# Mutations in a minibinder against a Streptomyces ricin B lectin

The target was ricin B lectin from Streptomyces, possibly a single domain of the protein.

Target sequence: MTQQSLSRRRALGTAAATGLAALFTAGAARAASSARPAPLAAGTYTIALGPGNLLTAGRINEPLVILPPGHEAQEWEVVALTHGNIALRNLGGNVYMGHQGTFHPHRFAVATTTPFEWGLAPSGDFGGFRVTAPGSDLVLGQSPLLVSPLRVDLQYRREADLRQAWQFRPVTN

Starting binder sequence: MERIEFSGNAELYVIEELGYFIVVLENKTNGKEYKALFPDAKTPEEALEYFREYIQYVDEFDPLLQ

Structure prediction before any mutation:
Amino acid sequence: MTQQSLSRRRALGTAAATGLAALFTAGAARAASSARPAPLAAGTYTIALGPGNLLTAGRINEPLVILPPGHEAQEWEVVALTHGNIALRNLGGNVYMGHQGTFHPHRFAVATTTPFEWGLAPSGDFGGFRVTAPGSDLVLGQSPLLVSPLRVDLQYRREADLRQAWQFRPVTN
Amino acid sequence: MERIEFSGNAELYVIEELGYFIVVLENKTNGKEYKALFPDAKTPEEALEYFREYIQYVDEFDPLLQ
Repeated sequence: MTQQSLSRRRALGTAAATGLAALFTAGAARAASSARPAPLAAGTYTIALGPGNLLTAGRINEPLVILPPGHEAQEWEVVALTHGNIALRNLGGNVYMGHQGTFHPHRFAVATTTPFEWGLAPSGDFGGFRVTAPGSDLVLGQSPLLVSPLRVDLQYRREADLRQAWQFRPVTN
Repeated sequence: MERIEFSGNAELYVIEELGYFIVVLENKTNGKEYKALFPDAKTPEEALEYFREYIQYVDEFDPLLQ
């Protein structure tokens, strides 16, 4: 039996709040310049959902999952695309964050060989970003399916849900 | 927790744990089960409604529904 969901639930409120303020301090510069959101420059990041859970790629066409730090496939390159959207390339797996078919609620994000376009929206109260499916009301979050490891799927946006607020943490190189 | 027949081989029911509603789909013949958590459901009935829509998108449930 795994009590990961219970432990993760109890830990969510503390660590997420601490990390969120740091991510948005660079965004305050928009009052001075109003040019661009500065908080998510192109570069390499870990992408966290809570304090101990990192977005992790698997093999081609396998669901993306959330695992503790220590996996090879937990570093993501943010690749800027036209019109402000991004692609996300996993360095360890040499795959992209993608999807299969059209956007529907509960469709898993999967590892793909070609880049897919994703949007970012600030998460508000929790900081970080929601990863949006362009042209839809859907965002990526922790899947409702209780399996190990937990997976990532498309969901209707829920403003109070920390499991949709992804913390992009630069990898220093 | 009242069990609801989902198909000839499967039943649904809802458990409440730590303020969340978890939907369980259980195959009556082999006892395999899957659980899904819907944190925005405010009643067991709402969680069941979310699950009925959700099951359309997740292949892991197909063998339970044979």

All structures and binding effects described here were computed, and none was measured.

## Design 1: L18M and L37A

Each design was compared with the best binder so far, the template, initially the starting sequence. Binder L18 lay in a loop without lasting target contact, while L37, on strand 4, lay against target L146 and formed a backbone hydrogen bond with target P144. The predicted effect of L18M and L37A was neutral, and the template was kept. A37 preserved both interactions, suggesting that they did not require a large side chain.

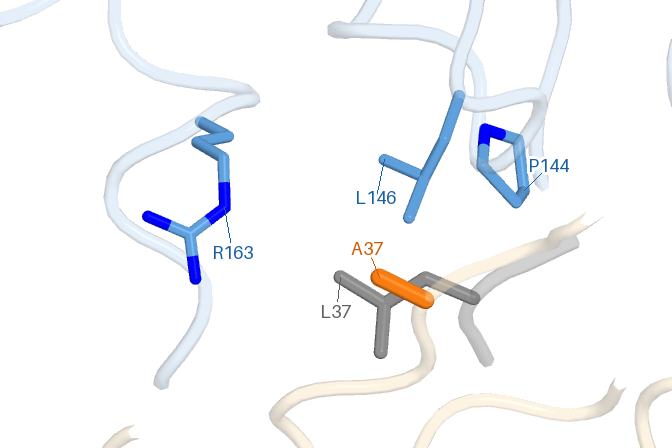
L37A beside target P144, L146 and R163, with the old side chain gray, the new one orange and target residues blue. The close-ups each come from a single predicted structure, whose polar contacts are dashed; the text counts only contacts that most of the models share.

## Design 2: Y20R and K35I

Binder Y20, on strand 3, made no lasting contact, whereas K35, on strand 4, met target L146 through packing and a backbone hydrogen bond. Predicted binding was greatly diminished by Y20R and K35I. No reliable complex was obtained, leaving the cause unresolved.

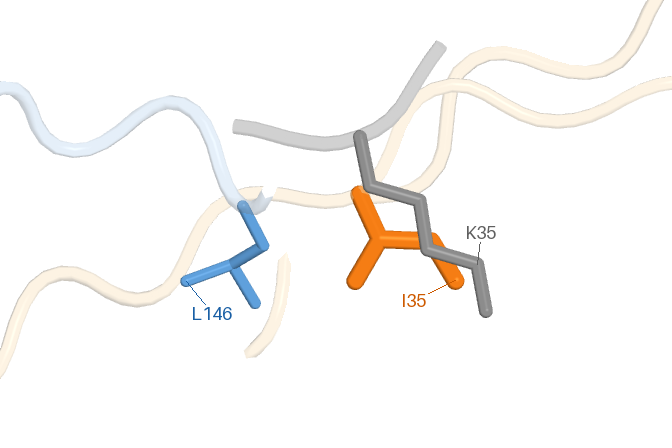
K35I beside target L146.

## Design 3: Y20F and K35Q

The same binder positions, free Y20 and L146-bound K35, received Y20F and K35Q. Predicted affinity was neither gained nor lost, and the template stayed. The binder moved, F20 reached target L20 and F24, and Q35 retained the interactions with target L146. Glutamine evidently could replace lysine in this pairing.

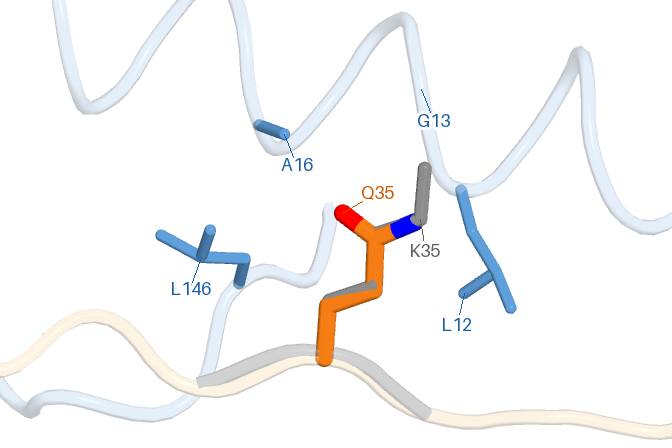
K35Q with target L12, G13, A16 and L146, the old binder overlaid on the new pose.

## Design 4: L18F, I22F and L37R

Binder I22, on strand 3, and L37 both touched target L146, while L18 was free. The predicted effect of L18F, I22F and L37R was strongly detrimental. The binder could not be placed reliably, so no single mutation could be blamed.

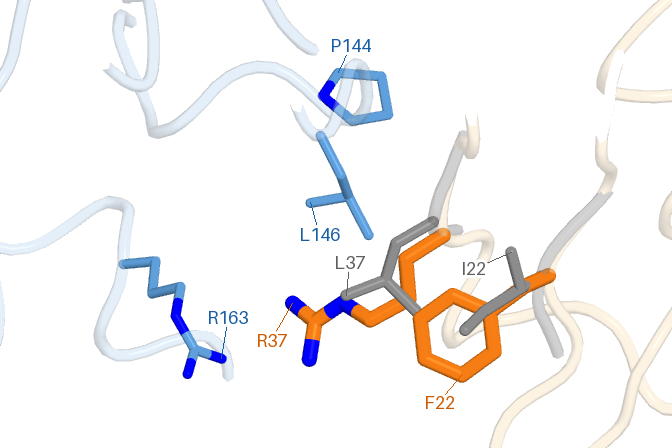
L37R and I22F with target P144, L146 and R163.

## Design 5: L37R and Y54L

Here L37R was paired with Y54L. Binder L37 adjoined target P144 and L146, and Y54, on helix 1, rested against target H106 and P144. Predicted binding was greatly enhanced, and this design became the template.

R37 kept the backbone bond and packing, and L54 additionally reached target L145. As the binder repositioned, its Y57 gained target R107 and F108, although its I22 and P39 lost their contacts. The smaller leucine may have let the helix settle against the target loops, but neither mutation was tested alone.

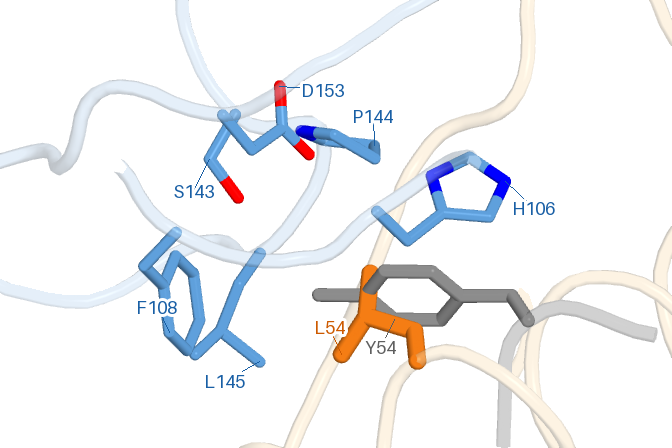
Y54L with target H106, F108, S143, P144, L145 and D153.

## Design 6: L54A, Y57N and E60R

In the template, L54 touched target H106, P144 and L145. Binder Y57 hydrogen-bonded to target H104 and lay against H106, R107 and F108, and binder E60, on helix 2, formed a salt bridge with target R151. As a result of L54A, Y57N and E60R, much predicted affinity was lost.

A54 retained only target L145, N57 only target F108, and R60 nothing. Strand 4 also lost its backbone bonds. Reduced packing and the charge reversal probably both contributed.

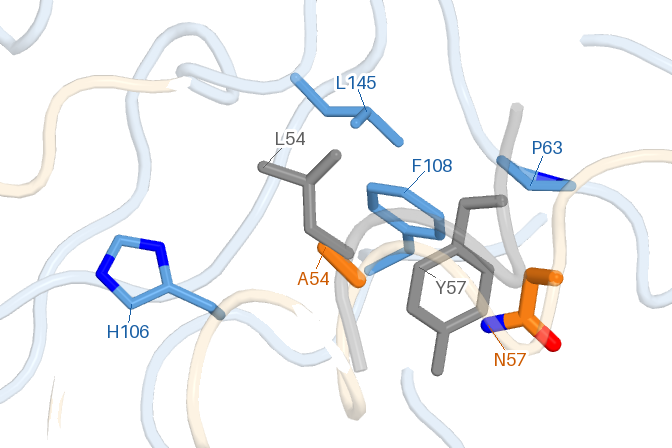
Y57N and L54A with target P63, H106, F108 and L145, the old binder overlaid on the new pose.

## Design 7: Y34P, A36L and R37N

Along binder strand 4, Y34 grazed target L145, A36 touched P144, and R37 engaged P144 and L146. The predicted effect of Y34P, A36L and R37N was strongly detrimental. L36 added target L145, but binder L54 lost it, and binder Y57 lost target H106 and R107. The bulkier leucine may have displaced the helix, and proline may have distorted the strand.

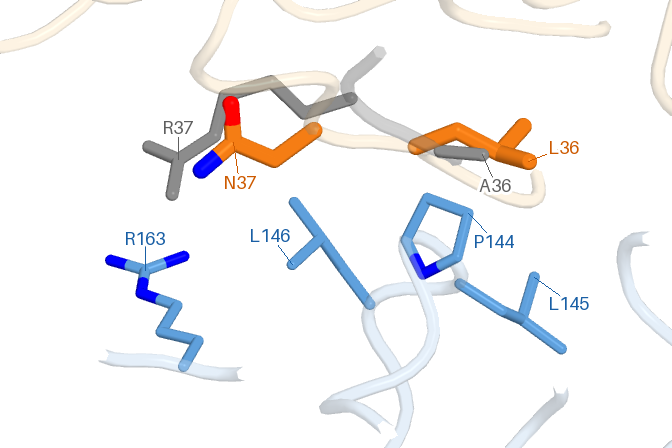
R37N and A36L with target P144, L145, L146 and R163.

## Design 8: F6I, R37M and L54F

Binder F6, on strand 1, had no target partner, R37 engaged target P144 and L146, and L54 met target H106, P144 and L145. Predicted binding was greatly diminished by F6I, R37M and L54F. M37 and F54 kept the same partners, but the binder moved and its Y57 lost target F108. An aromatic ring at 54 may have been too bulky.

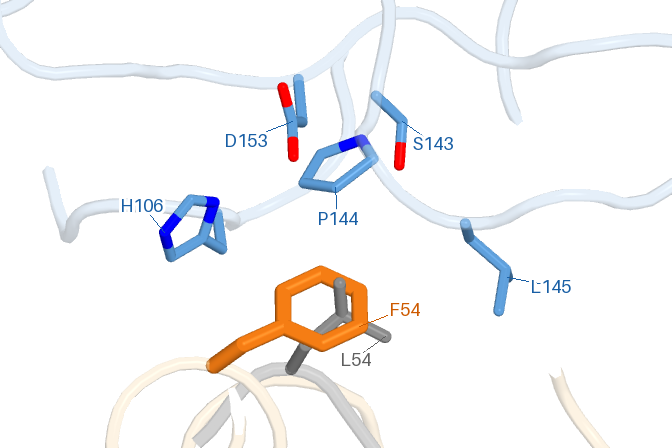
L54F with target H106, S143, P144, L145 and D153.

## Design 9: R37K, F38M and E53Q

Binder R37 and F38 both met target P144, and E53, on helix 1, brushed target H104 and H106. With R37K, F38M and E53Q, predicted affinity was plainly lost, though less severely. K37 and M38 retained their partners, but the salt bridge from binder E60 to target R151 broke as the binder moved, possibly explaining the decline.

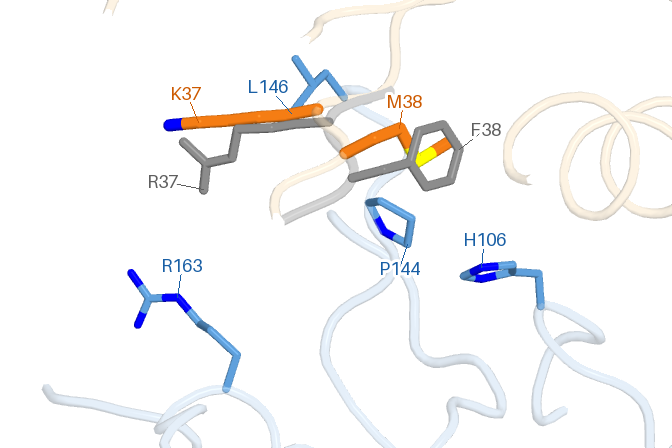
R37K and F38M with target H106, P144, L146 and R163.

## Design 10: Y34L, Y57F and F61L

Binder Y34 grazed target L145, Y57 spanned target H104, H106, R107 and F108, and F61, on helix 2, had no lasting contact. The predicted effect of Y34L, Y57F and F61L was strongly favorable, and this design became the template.

F57 exchanged the hydrogen bond to target H104 for packing and kept the other partners. Neither new leucine engaged the target, and binder L54 lost target P144. A nonpolar ring may suit this site because it buries no hydroxyl, although the leucines could have helped indirectly.

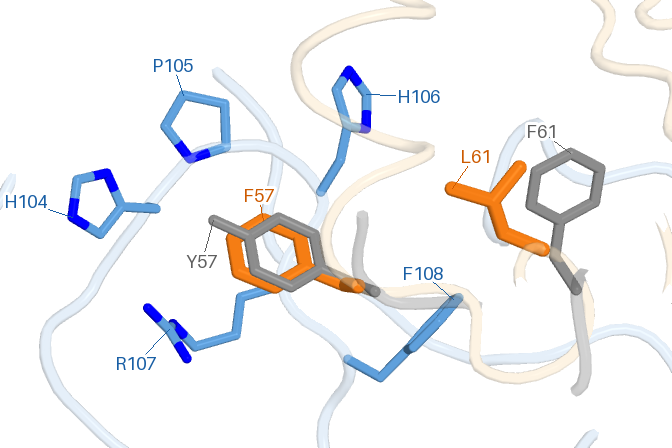
Y57F and F61L with target H104, P105, H106, R107 and F108.

## Design 11: R37K, F38I and E53Y

Here R37K, F38I and E53Y were examined. Binder R37 engaged target P144 and L146, F38 touched P144, and E53 brushed P105 and H106. Predicted binding was greatly diminished. Y53 reached target H104, H106 and R107, and I38 moved to target H106, but K37 lost its backbone bond. The new helix contacts apparently came at the expense of strand pairing.

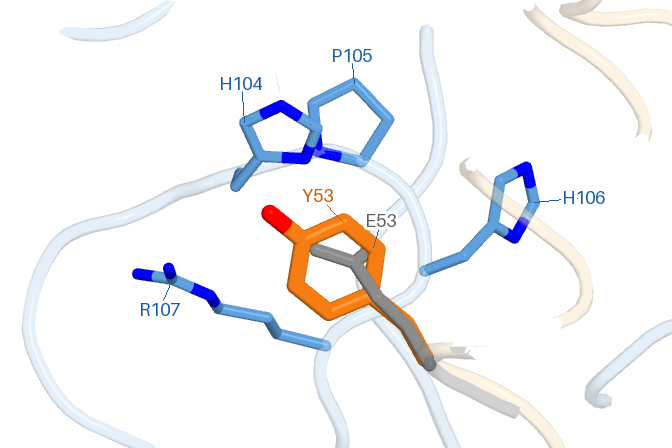
E53Y with target H104, P105, H106 and R107, the old binder overlaid on the new pose.

## Design 12: L18G and D59E

Neither binder L18 nor D59, on helix 2, held a target contact. As a result of L18G and D59E, predicted affinity was neither gained nor lost, and the template stayed. Both replacements also remained clear of the target, consistent with tolerant positions.

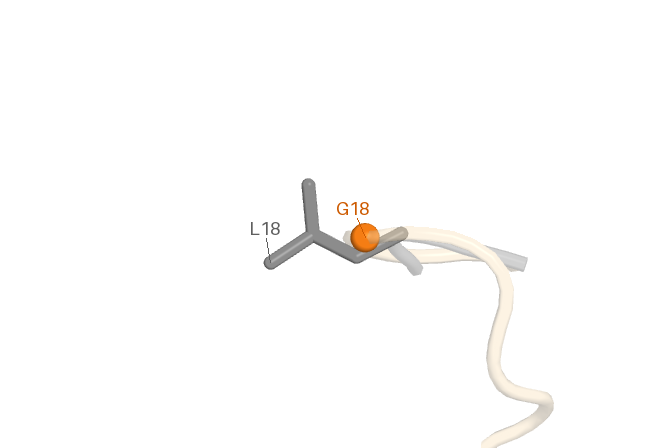
L18G, with no target residue near enough to draw.

## Design 13: D40E and L54F

Binder loop residue D40 lay against target R158, and L54 against target H106 and L145. The predicted effect of D40E and L54F was strongly detrimental. E40 only grazed target R158, while F54 added target P144. Together with design 8, this suggested that phenylalanine fitted poorly at 54, although it was never tested alone.

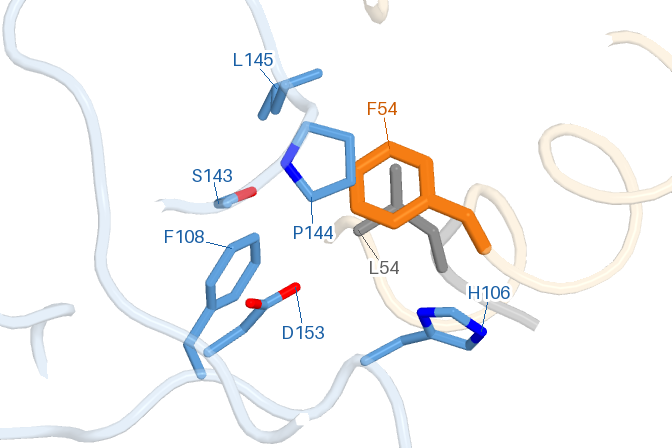
L54F with target H106, F108, S143, P144, L145 and D153.

## Design 14: I22R, R37F and F57Y

Binder I22 grazed target L146, R37 engaged P144 and L146, and F57 covered H104, H106, R107 and F108. Predicted binding was greatly diminished by I22R, R37F and F57Y. R22 made no contact, F37 lost the backbone bond, and Y57 moved toward target Q100 and R151, keeping only F108 of its former partners. Disruption of both the strand and helix contacts probably accounted for the decline.

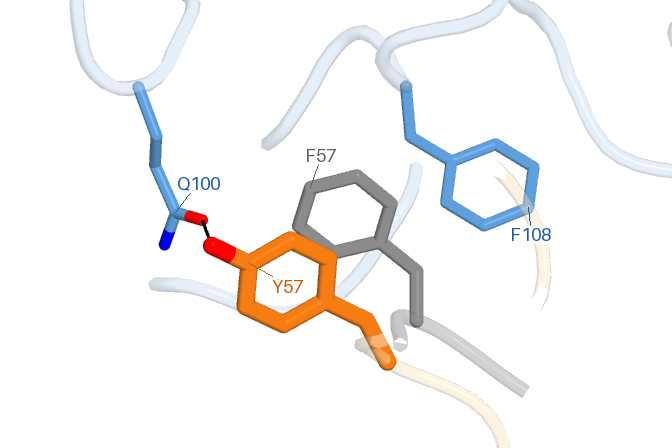
F57Y with target Q100 and F108, the old binder overlaid on the new pose.

## Design 15: R37Y, E53G and E60L

Binder R37 adjoined target P144 and L146, E53 brushed P105 and H106, and E60 paired with R151. Through R37Y, E53G and E60L, much predicted affinity was lost. Y37 added a hydrogen bond to target R163, but L60 offered only packing against target V147 and R151. The missing salt bridge and a helix-weakening glycine were plausible causes.

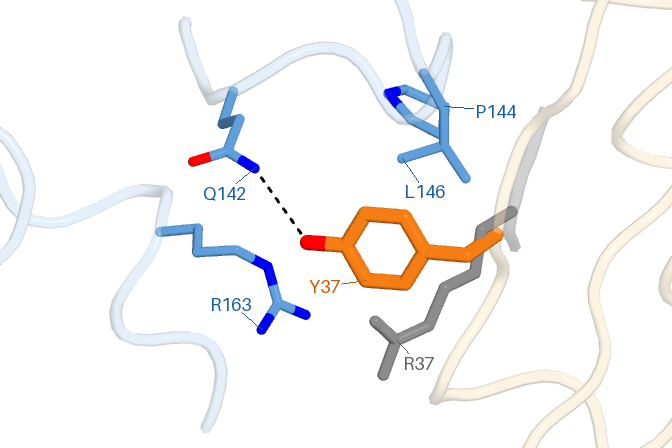
R37Y with target Q142, P144, L146 and R163.

## Design 16: L48I and E60P

Binder L48, on helix 1, had no target partner, whereas E60 paired with target R151. The predicted effect of L48I and E60P was strongly detrimental. Neither replacement contacted the target, and binder R37 lost its backbone bond as the complex rearranged. Proline removed the charge and probably disturbed helix 2.

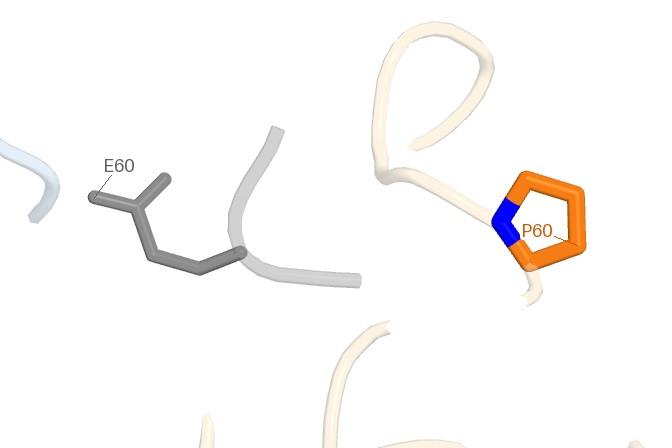
E60P, the old binder overlaid on the new pose, with no target residue near enough to draw.

## Design 17: E33Q and D40S

Here E33Q and D40S were examined. Binder E33, on strand 4, was free, and D40 touched target R158. Predicted binding was essentially unaffected, and the template was kept. S40 maintained that contact, suggesting that it did not depend on a negative charge.

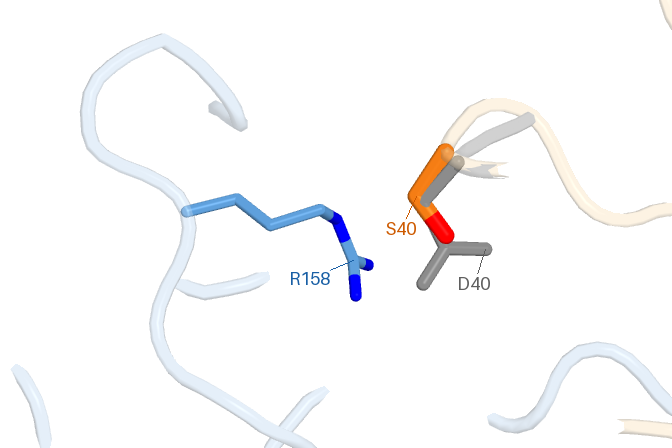
D40S beside target R158.

## Design 18: R37W, P39I and L54I

Binder R37 engaged target P144 and L146, loop residue P39 grazed R163, and L54 met H106 and L145. As a result of R37W, P39I and L54I, much predicted affinity was lost. No dependable binding arrangement emerged, so contacts could not explain the result.

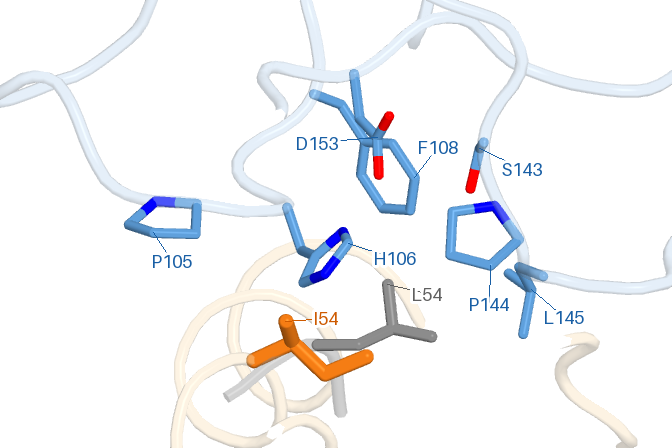
L54I with target P105, H106, F108, S143, P144, L145 and D153, the variant overlaid on the earlier design's pose.

## Design 19: K35R, R37E and P39L

Binder K35 and R37 formed backbone bonds with target L146 and P144, respectively, and P39 grazed target R163. The predicted effect of K35R, R37E and P39L was strongly detrimental. Both bonds survived and L39 engaged target R158, but binder F57 lost target H104 and H106. Intact strand pairing apparently could not offset the displaced helix.

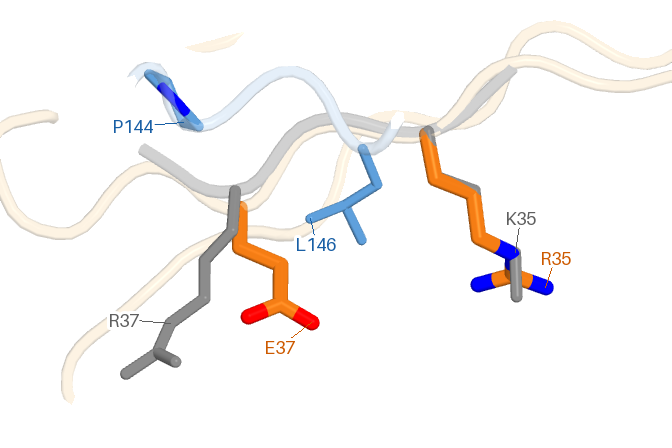
K35R and R37E with target P144 and L146, the old binder overlaid on the new pose.

## Final design and target preferences

Design 10 was the best overall, carrying Y34L, L37R, Y54L, Y57F and F61L. Its interface was modelled with confidence, and its predicted binding was far better than that of the starting binder.

Final binder sequence: MERIEFSGNAELYVIEELGYFIVVLENKTNGKELKARFPDAKTPEEALEYFRELIQFVDELDPLLQ

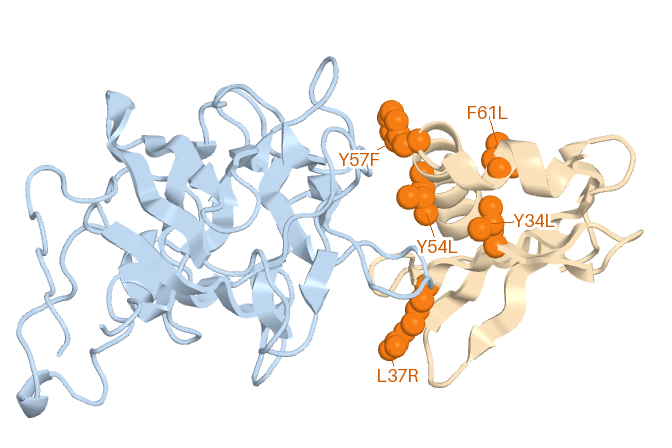
The final complex, with the target pale blue, the binder pale orange and side chains differing from the start as orange spheres.

The predictions favored a binder strand paired with the target's P144–L146 loop through the backbones of positions 35 and 37, with small A36 and aromatic F38 against target P144. Lysine or glutamine served at 35. Arginine at 37 accompanied the best designs, although its own contribution was never isolated.

Beside the strand, they favored nonpolar binder residues: leucine at 54 against target H106 and L145, phenylalanine at 57 across target H104, H106, R107 and F108, and valine at 58 against target F108 and L145. An acidic residue at binder position 60 paired with target R151, while aspartate or serine sufficed at 40, next to target R158.

The predictions disfavored designs that replaced E60, exchanged L54 for alanine, isoleucine or phenylalanine, or put proline at 34 with added bulk at 36, all tested alongside other mutations. New contacts did not compensate when the strand pairing, the F57 packing or the salt bridge was lost.